Mutating a nanobody against a beta-lactamase inhibitor

The target is the beta-lactamase inhibitor (BLIP) from Gallaecimonas.

Target sequence: MKRWILPFALMAALAGCSKVTLENYDKLSVGMKKADVEALLGKADSCGDAVLKAQSCQWKSGDKTITVQFLGDTVAVYSRAGF

Starting nanobody, numbered sequentially along the chain: EVQLVESGGGLVQPGGSLRLSCAASGRTSSLSAVGWFRQAPGQEREFVALIILSNGRTDYSDSAKGRFTISRDNAKNTVYLQMNSLKPEDTGVYFCAAVRLGSVITGYWGQGTQVTVSS

Backbone model:
């Protein structure tokens, strides 16, 4: 009995190839430019309409969500769910 | 149910100064930012300045940088716009605006105060 790893572990690893990761979340900061957020996370999956220079955008991968709310073109608040 | 009331507008000569005030009342404790927009006749409202209430960070339009300063007095629930070196191009109605961040972003507008810079 010398084979210990099955293909199922490899398939699970492939499901996690998105940019929606804890590593990338930890690189976010208040004051970061929206363009730099998109360089880090890719284009947002959805954004709401801008209200008085405020806008909320989401990045999703499976059950994982990163939400960034911008004031002007800079990050004001960010959060994660499903990690 | 946030109410915003502007004051301090008026007539001033080019190169002069004005200080606008925005008094906020109602459910103000959860507001995320307060700012100023302006509108000249026949034009859309344009952004002037904002202040983030949690950390005091500010942002300005290109036309405001170096001339205008936004600030706040938490004890009075009041945000100020100090306008220096005023130009005829600064003429317009100045609106206070506030935003609440959250699952729904909510915006509030004041009624506006007239600023006229006339030679």
């Amino acid at each position: 009995m010398k084979r210990w790893i099955l293909p199922f572990a490899l398939m699970a690893a492939l499901a996690g190839c998105s940019k929606v990761t804890l590593e990338n979340y930890d690189k976010l900061s208040v004051g970061m430019k929206k363009a730099d957020v998109e360089a880090l996370l890719g284009k947002a999956d959805s954004c709401g309409d801008a209200v008085l220079k405020a806008q909320s955008c989401q990045w999703k991968s499976g059950d994982k969500t990163i939400t960034v709310q911008f004031l002007g073109d800079t990050v004001a608040v960010y959060s994660r769910a499903g990690f | 149910e946030v109410q915003l009331v502007e004051s301090g507008g008026g007539l001033v000569q080019p190169g002069g100064s004005l200080r606008l005030s925005c008094a906020a009342s109602g459910r103000t404790s959860s507001l995320s930012a307060v700012g100023w927009f302006r509108q000249a006749p026949g034009q859309e409202r344009e952004f002037v300045a904002l202040i983030i209430l949690s950390n005091g960070r500010t942002d300005y339009s290109d036309s405001a940088k170096g001339r205008f300063t936004i600030s706040r007095d938490n004890a009075k629930n009041t945000v100020y716009l100090q306008m220096n070196s005023l130009k005829p191009e600064d003429t317009g109605v100045y609106f206070c605006a506030a935003v609440r961040l959250g699952s729904v972003i909510t915006g509030y507008w004041g009624q506006g105060t007239q600023v006229t810079v006339s030679s």

All structures and effects here are computed, not measured, with each effect judged by comparing modelled interfaces.

What happens with leucine in place of Ile105 and glycine in place of Tyr108, both in the nanobody's CDR3? In the starting baseline, Ile105 rests against target Val51, Ala54, Gln55 and Ser56, while Tyr108 grazes target Leu52.

Prediction: Affinity is expected to fall sharply. No reliable binding arrangement emerges, so neither mutation can be singled out.

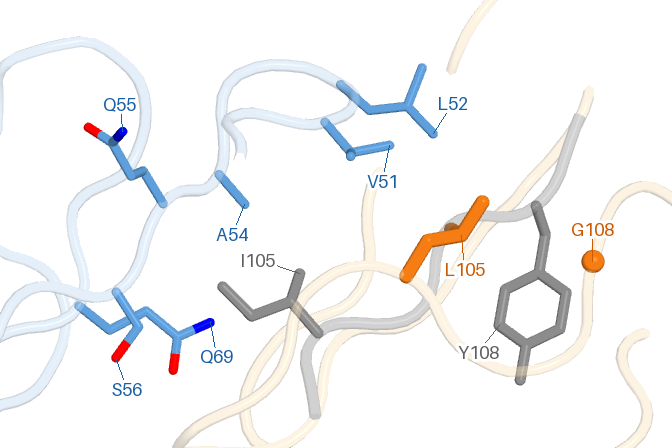
Leucine at 105 and glycine at 108 near target Val51, Leu52 and Ala54, with old side chains gray, new ones orange and target residues blue. Here and below, any dashes link polar atoms that lie close in one sampled model; the discussion ignores those that don't recur across predictions.

How about glutamate in place of Asp59 and isoleucine in place of Gly107? Asp59, in CDR2, sits near the like-charged target Asp73, and Gly107, in CDR3, brushes target Val51 and Leu52.

Prediction: The pair is predicted to impair binding. The mutant's placement is too uncertain for contacts to explain why.

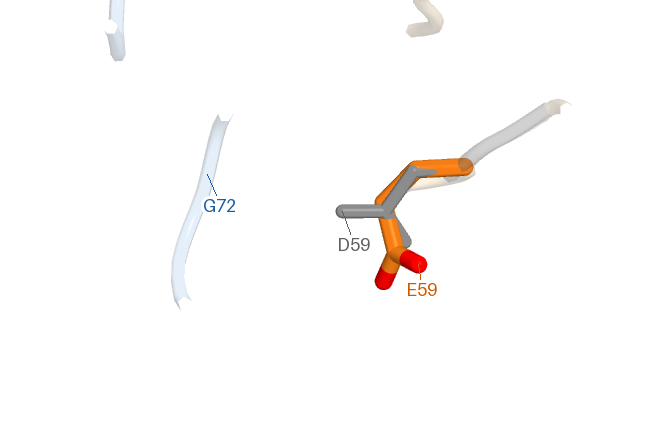
Glutamate at 59 near target Gly72, with the mutant overlaid on the baseline pose.

What does serine do in place of Gly102? This CDR3 glycine hydrogen-bonds through its backbone to target Gln69.

Prediction: Modelled affinity falls. The bond survives, but the nanobody's framework Phe37 loses touch with target Lys53. A side chain here may subtly change how the loop sits.

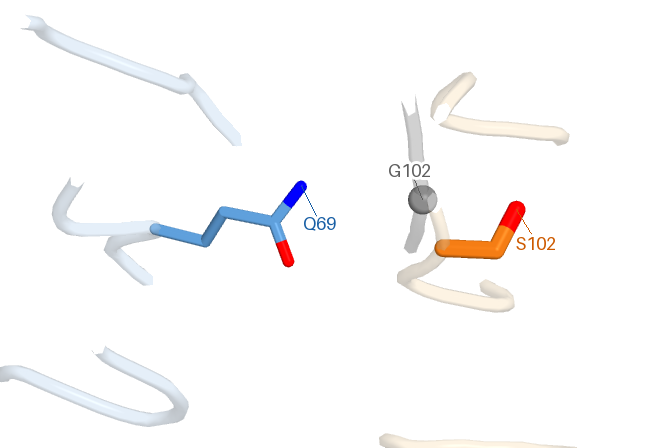
Serine at 102 beside target Gln69.

What about methionine in place of Ile105, with threonine in place of Tyr108? The isoleucine covers target Val51 and Ala54 through Ser56, and the tyrosine skims target Leu52.

Prediction: This mutant is predicted to be harmful. Threonine keeps the light touch, while methionine holds the strand residues but misses Val51. Isoleucine's branched shape may fit better, though the threonine could also contribute.

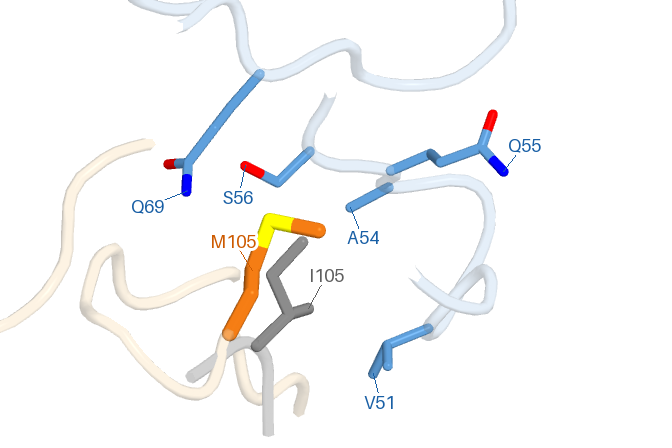
Methionine at 105 near target Val51, Ala54, Gln55 and Ser56.

What follows from serine in place of Asn55 and phenylalanine in place of Val99? Asn55, in CDR2, just reaches target Val30, and Val99, in CDR3, lies against target Ala54.

Prediction: Computed affinity drops, and the model finds no convincing pose. The ring may be too bulky, but it is not tested alone.

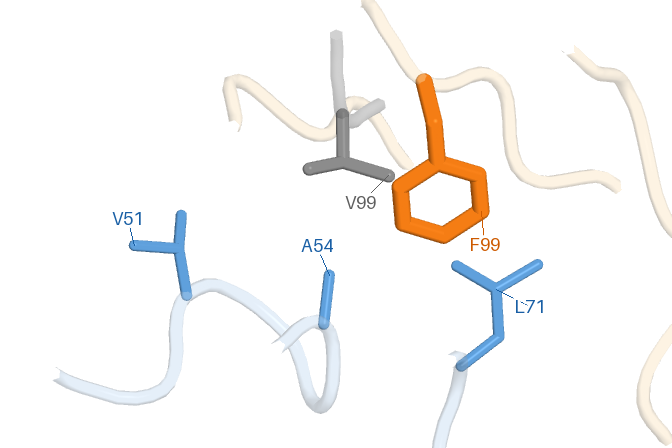
Phenylalanine at 99 near target Val51, Ala54 and Leu71.

What is the effect of glycine in place of Leu101? This CDR3 leucine nestles against target Gln69 and Leu71.

Prediction: The mutation is predicted to impair binding, leaving the pose uncertain. Glycine probably gives up useful nonpolar contact and loosens the loop.

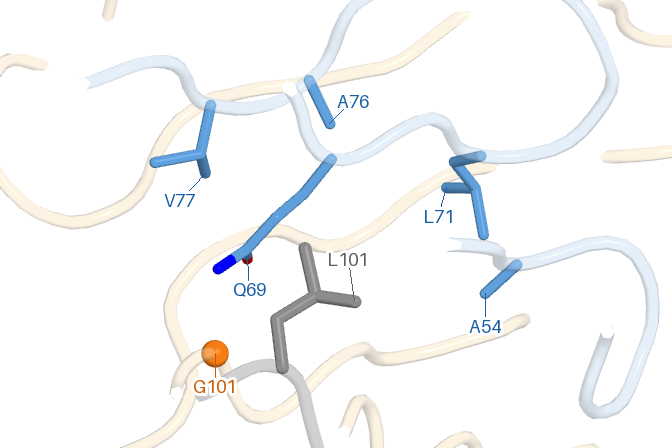
Glycine at 101 near target Gln69 and Leu71.

How does the nanobody fare with phenylalanine in place of Leu101 and isoleucine in place of Thr106? The leucine meets target Gln69 and Leu71, while Thr106, also in CDR3, hardly reaches target Val51.

Prediction: Expected affinity falls steeply, with no dependable pose. Both side chains grow, so crowding is one possible cause.

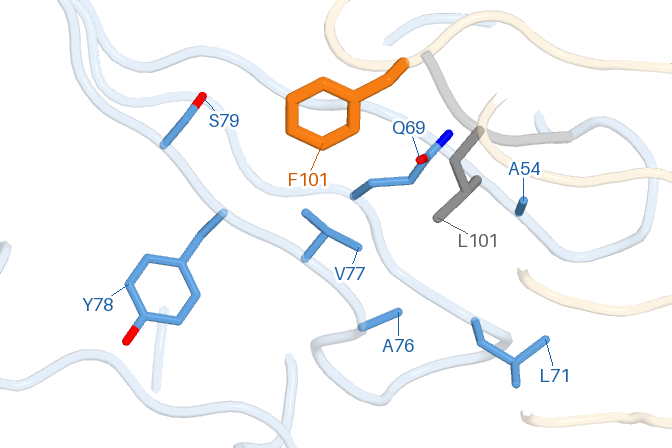
Phenylalanine at 101 near target Gln69, Leu71, Ala76 and Val77.

And valine in place of Asn55, with lysine in place of Leu101? The asparagine brushes target Val30, and the leucine leans on target Gln69 and Leu71.

Prediction: These mutations are predicted to be very harmful, and the nanobody finds no clear placement. A charge beside the target's greasy Leu71 could be costly, although valine's share is unknown.

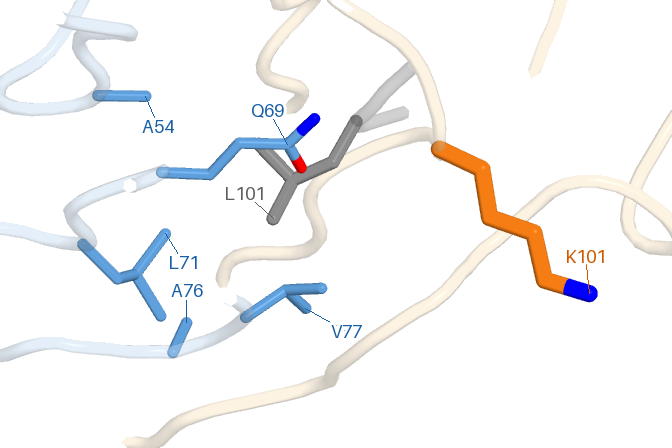
Lysine at 101 near target Gln69 and Leu71.

What comes of asparagine in place of Asp59 and valine in place of Gly102? The aspartate lies close to target Asp73, and the glycine's backbone bonds to target Gln69.

Prediction: Modelled affinity declines. The nanobody shifts, Asn59 meets target Val30, and Val102 has no lasting contact. The nanobody's Phe37 trades target Leu52 and Lys53 for Leu71 and Thr74. Losing the Gln69 bond and the original seating may outweigh any relief from charge repulsion.

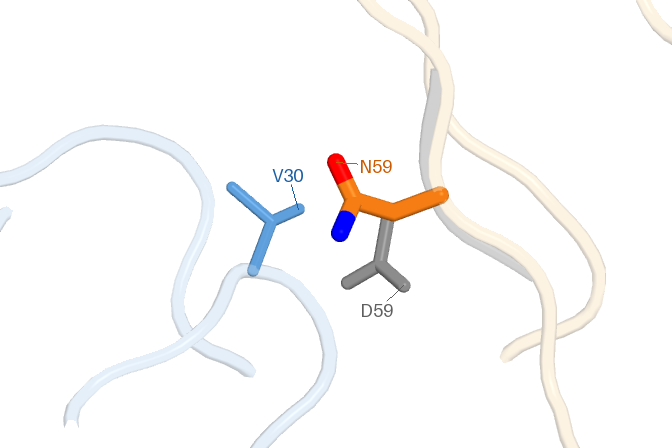
Asparagine at 59 near target Val30, with the baseline nanobody overlaid on the mutant's pose.

What if the nanobody has serine in place of Asp59 and asparagine in place of Leu101? The former neighbors target Asp73, and the latter contacts target Gln69 and Leu71.

Prediction: The pair is predicted to be harmless, but brings no gain, so the baseline stays. Ser59 meets target Val30, and Asn101 only grazes Gln69. Because the nanobody binds in another pose, this says little about either position in the original one.

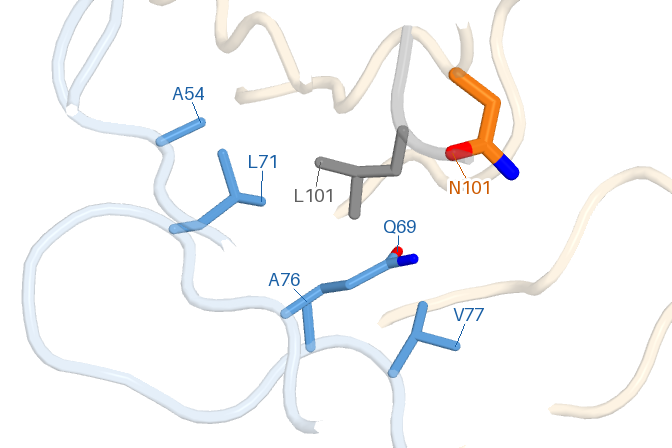
Asparagine at 101 near target Gln69 and Leu71.

What happens with valine in place of Leu101 and serine in place of Gly102? Both original residues engage target Gln69, and the leucine also reaches target Leu71.

Prediction: Computed affinity holds about level, and the baseline is unchanged. Val101 touches Gln69 but not Leu71, Ser102 keeps the backbone bond, and the nanobody's Ser103 adds another to Gln69. Since serine alone is unfavorable, valine seems to compensate, perhaps by letting the loop settle closer.

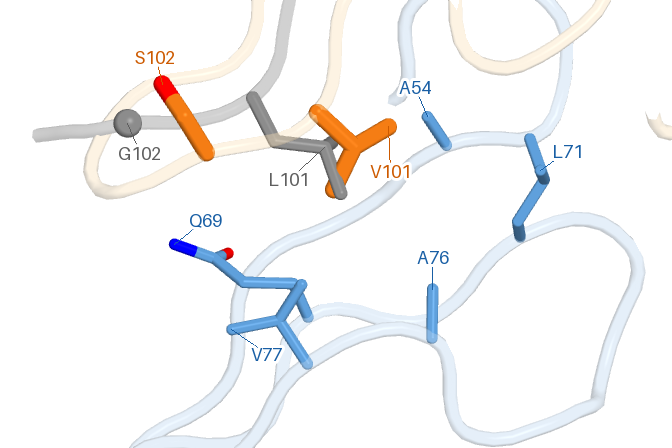
Valine at 101 and serine at 102 near target Gln69 and Leu71.

What does glutamate in place of Asp59 do by itself? The aspartate's only notable neighbor on the target is Asp73, another acid.

Prediction: It is predicted to improve binding, and this mutant becomes the baseline. Glu59 remains near that negative charge, but now rests on target Gly72 and hydrogen-bonds to the backbone of Asp73. One extra carbon probably supplies the reach. This also points to isoleucine at 107 as the trouble in the earlier pairing.

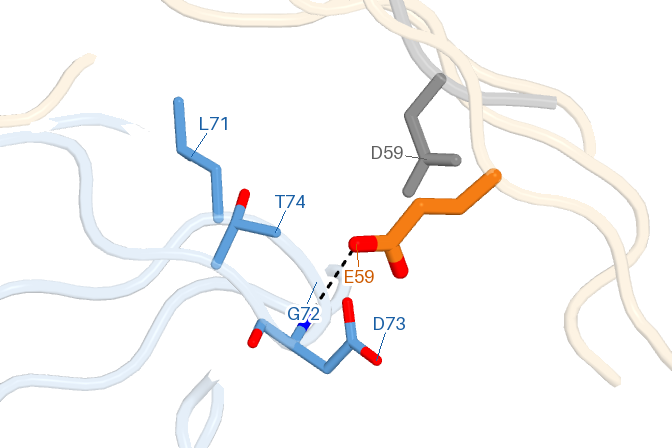
Glutamate at 59 beside target Gly72 and Asp73.

How about threonine in place of Arg57 and valine in place of Ala97? In this baseline, Arg57 of CDR2 only skims target Gly31 and Thr74, while Ala97 of CDR3 sits against target Leu52.

Prediction: Modelled affinity rises, and both mutations join the baseline. Val97 stays on Leu52, and Thr57 lightly touches target Lys33 and Thr74. The nanobody's Ile52 and Glu59 gain contacts with Thr74, while its Val99 leaves target Ala54. Valine may fill the space better, or the shorter threonine may let CDR2 approach; the two cannot be separated.

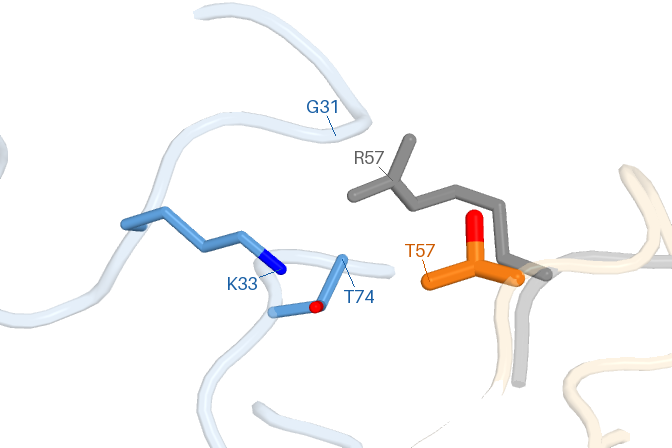
Threonine at 57 near target Gly31, Lys33 and Thr74.

What about asparagine in place of Ser32 and methionine in place of Val34, both in CDR1? Ser32 lies against target Leu71, and Val34 makes no consistent contact.

Prediction: The pair is predicted to be helpful and is carried forward. Asn32 only brushes Leu71, and Met34 stays off the target. The nanobody's Val99 gains Leu71, while its Glu59 loses hydrogen bonds to target Thr74. These contacts do not clearly explain the gain, which may be indirect.

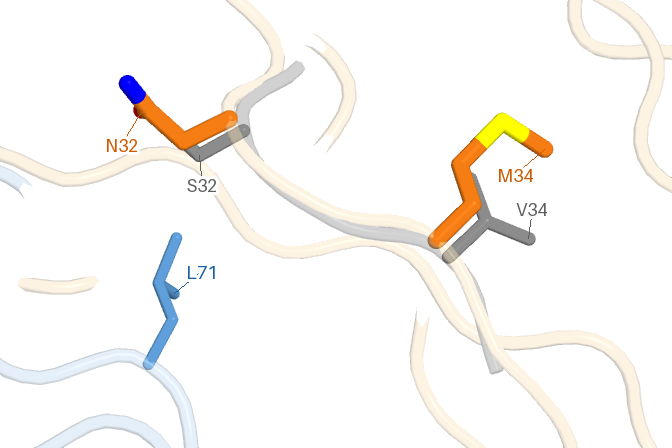
Asparagine at 32 and methionine at 34, with target Leu71.

What results from glutamine in place of Val97 and glycine in place of Tyr108? Both original residues meet target Leu52, the valine closely and the tyrosine marginally.

Prediction: The mutant is predicted to impair binding severely. Gln97 still touches Leu52, Gly108 loses contact, and the nanobody's Glu59 slips off target Gly72. A polar amide probably suits leucine poorly, and removing the tyrosine may destabilize CDR3.

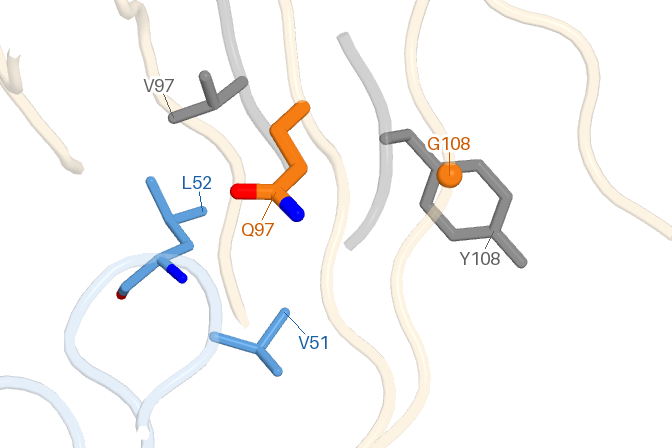
Glutamine at 97 and glycine at 108 near target Val51 and Leu52.

What does phenylalanine in place of Leu101 do alone? The leucine still lies across target Gln69 and Leu71.

Prediction: Expected affinity goes down. The ring touches target Ala54, Gln69, Ala76 and Val77, but leaves Leu71. The nanobody's Val99 also loses Leu71, and its Glu59 loses the backbone bond to target Asp73. The extra bulk seems to displace better contacts than it makes.

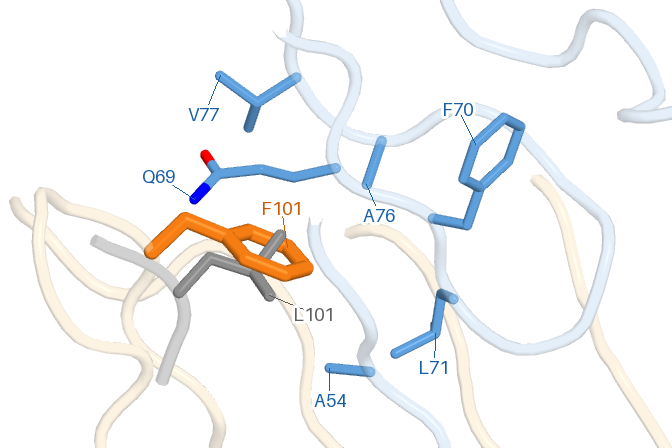
Phenylalanine at 101 among target Ala54, Gln69, Leu71, Ala76 and Val77.

What happens with aspartate in place of Glu59? In the current baseline, the glutamate forms a salt bridge with target Lys53, rests on Gly72 and bonds to the backbone of Asp73.

Prediction: The reversal is predicted to be harmful. Those interactions vanish, leaving Asp59 beside the like charge of Asp73. The charge is the same, so length is the likely difference.

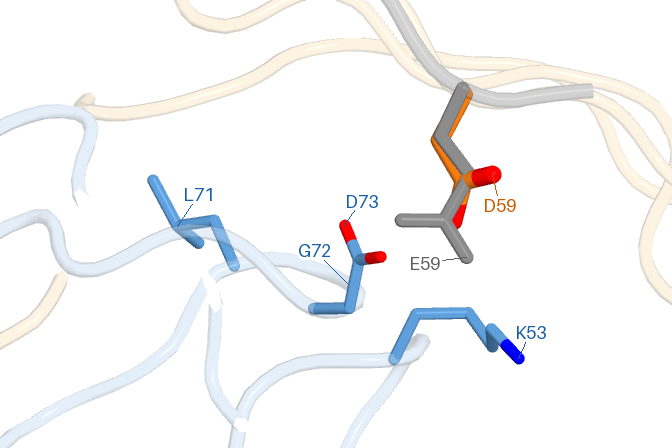
Aspartate at 59 near target Lys53, Gly72 and Asp73.

The best design therefore carries Asn32, Met34, Thr57, Glu59 and Val97. It is predicted to bind far better than the starting nanobody, with moderate confidence in the modelled interface.

Final sequence: EVQLVESGGGLVQPGGSLRLSCAASGRTSSLNAMGWFRQAPGQEREFVALIILSNGTTEYSDSAKGRFTISRDNAKNTVYLQMNSLKPEDTGVYFCVAVRLGSVITGYWGQGTQVTVSS

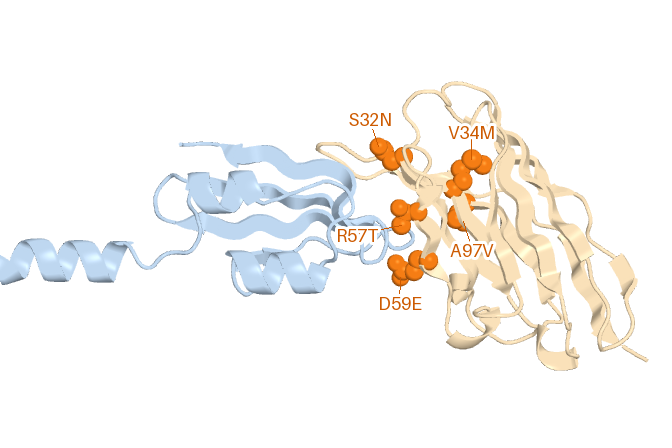
The final complex, with the target pale blue, the nanobody pale orange and the mutated side chains as orange spheres.

The predictions favor nonpolar cover for two target leucines. Leu52 is met by the nanobody's Phe37, Val97, Val99 and Trp109, and Leu71 by its Ala33, Leu50, Ile52, Val99 and Leu101. They also favor keeping Ile105 across target Val51, Ala54 and Gln55, and Gly102 with its backbone bond to target Gln69. The clearest single gain is glutamate at 59, long enough to reach target Lys53 and the backbone of Asp73.

The predictions argue against aspartate at 59, glycine or phenylalanine at 101, and serine at 102 while Leu101 remains. Lysine at 101, glutamine at 97, phenylalanine at 99, isoleucine at 107 and replacements for Tyr108 also look risky, though each appears only alongside another mutation.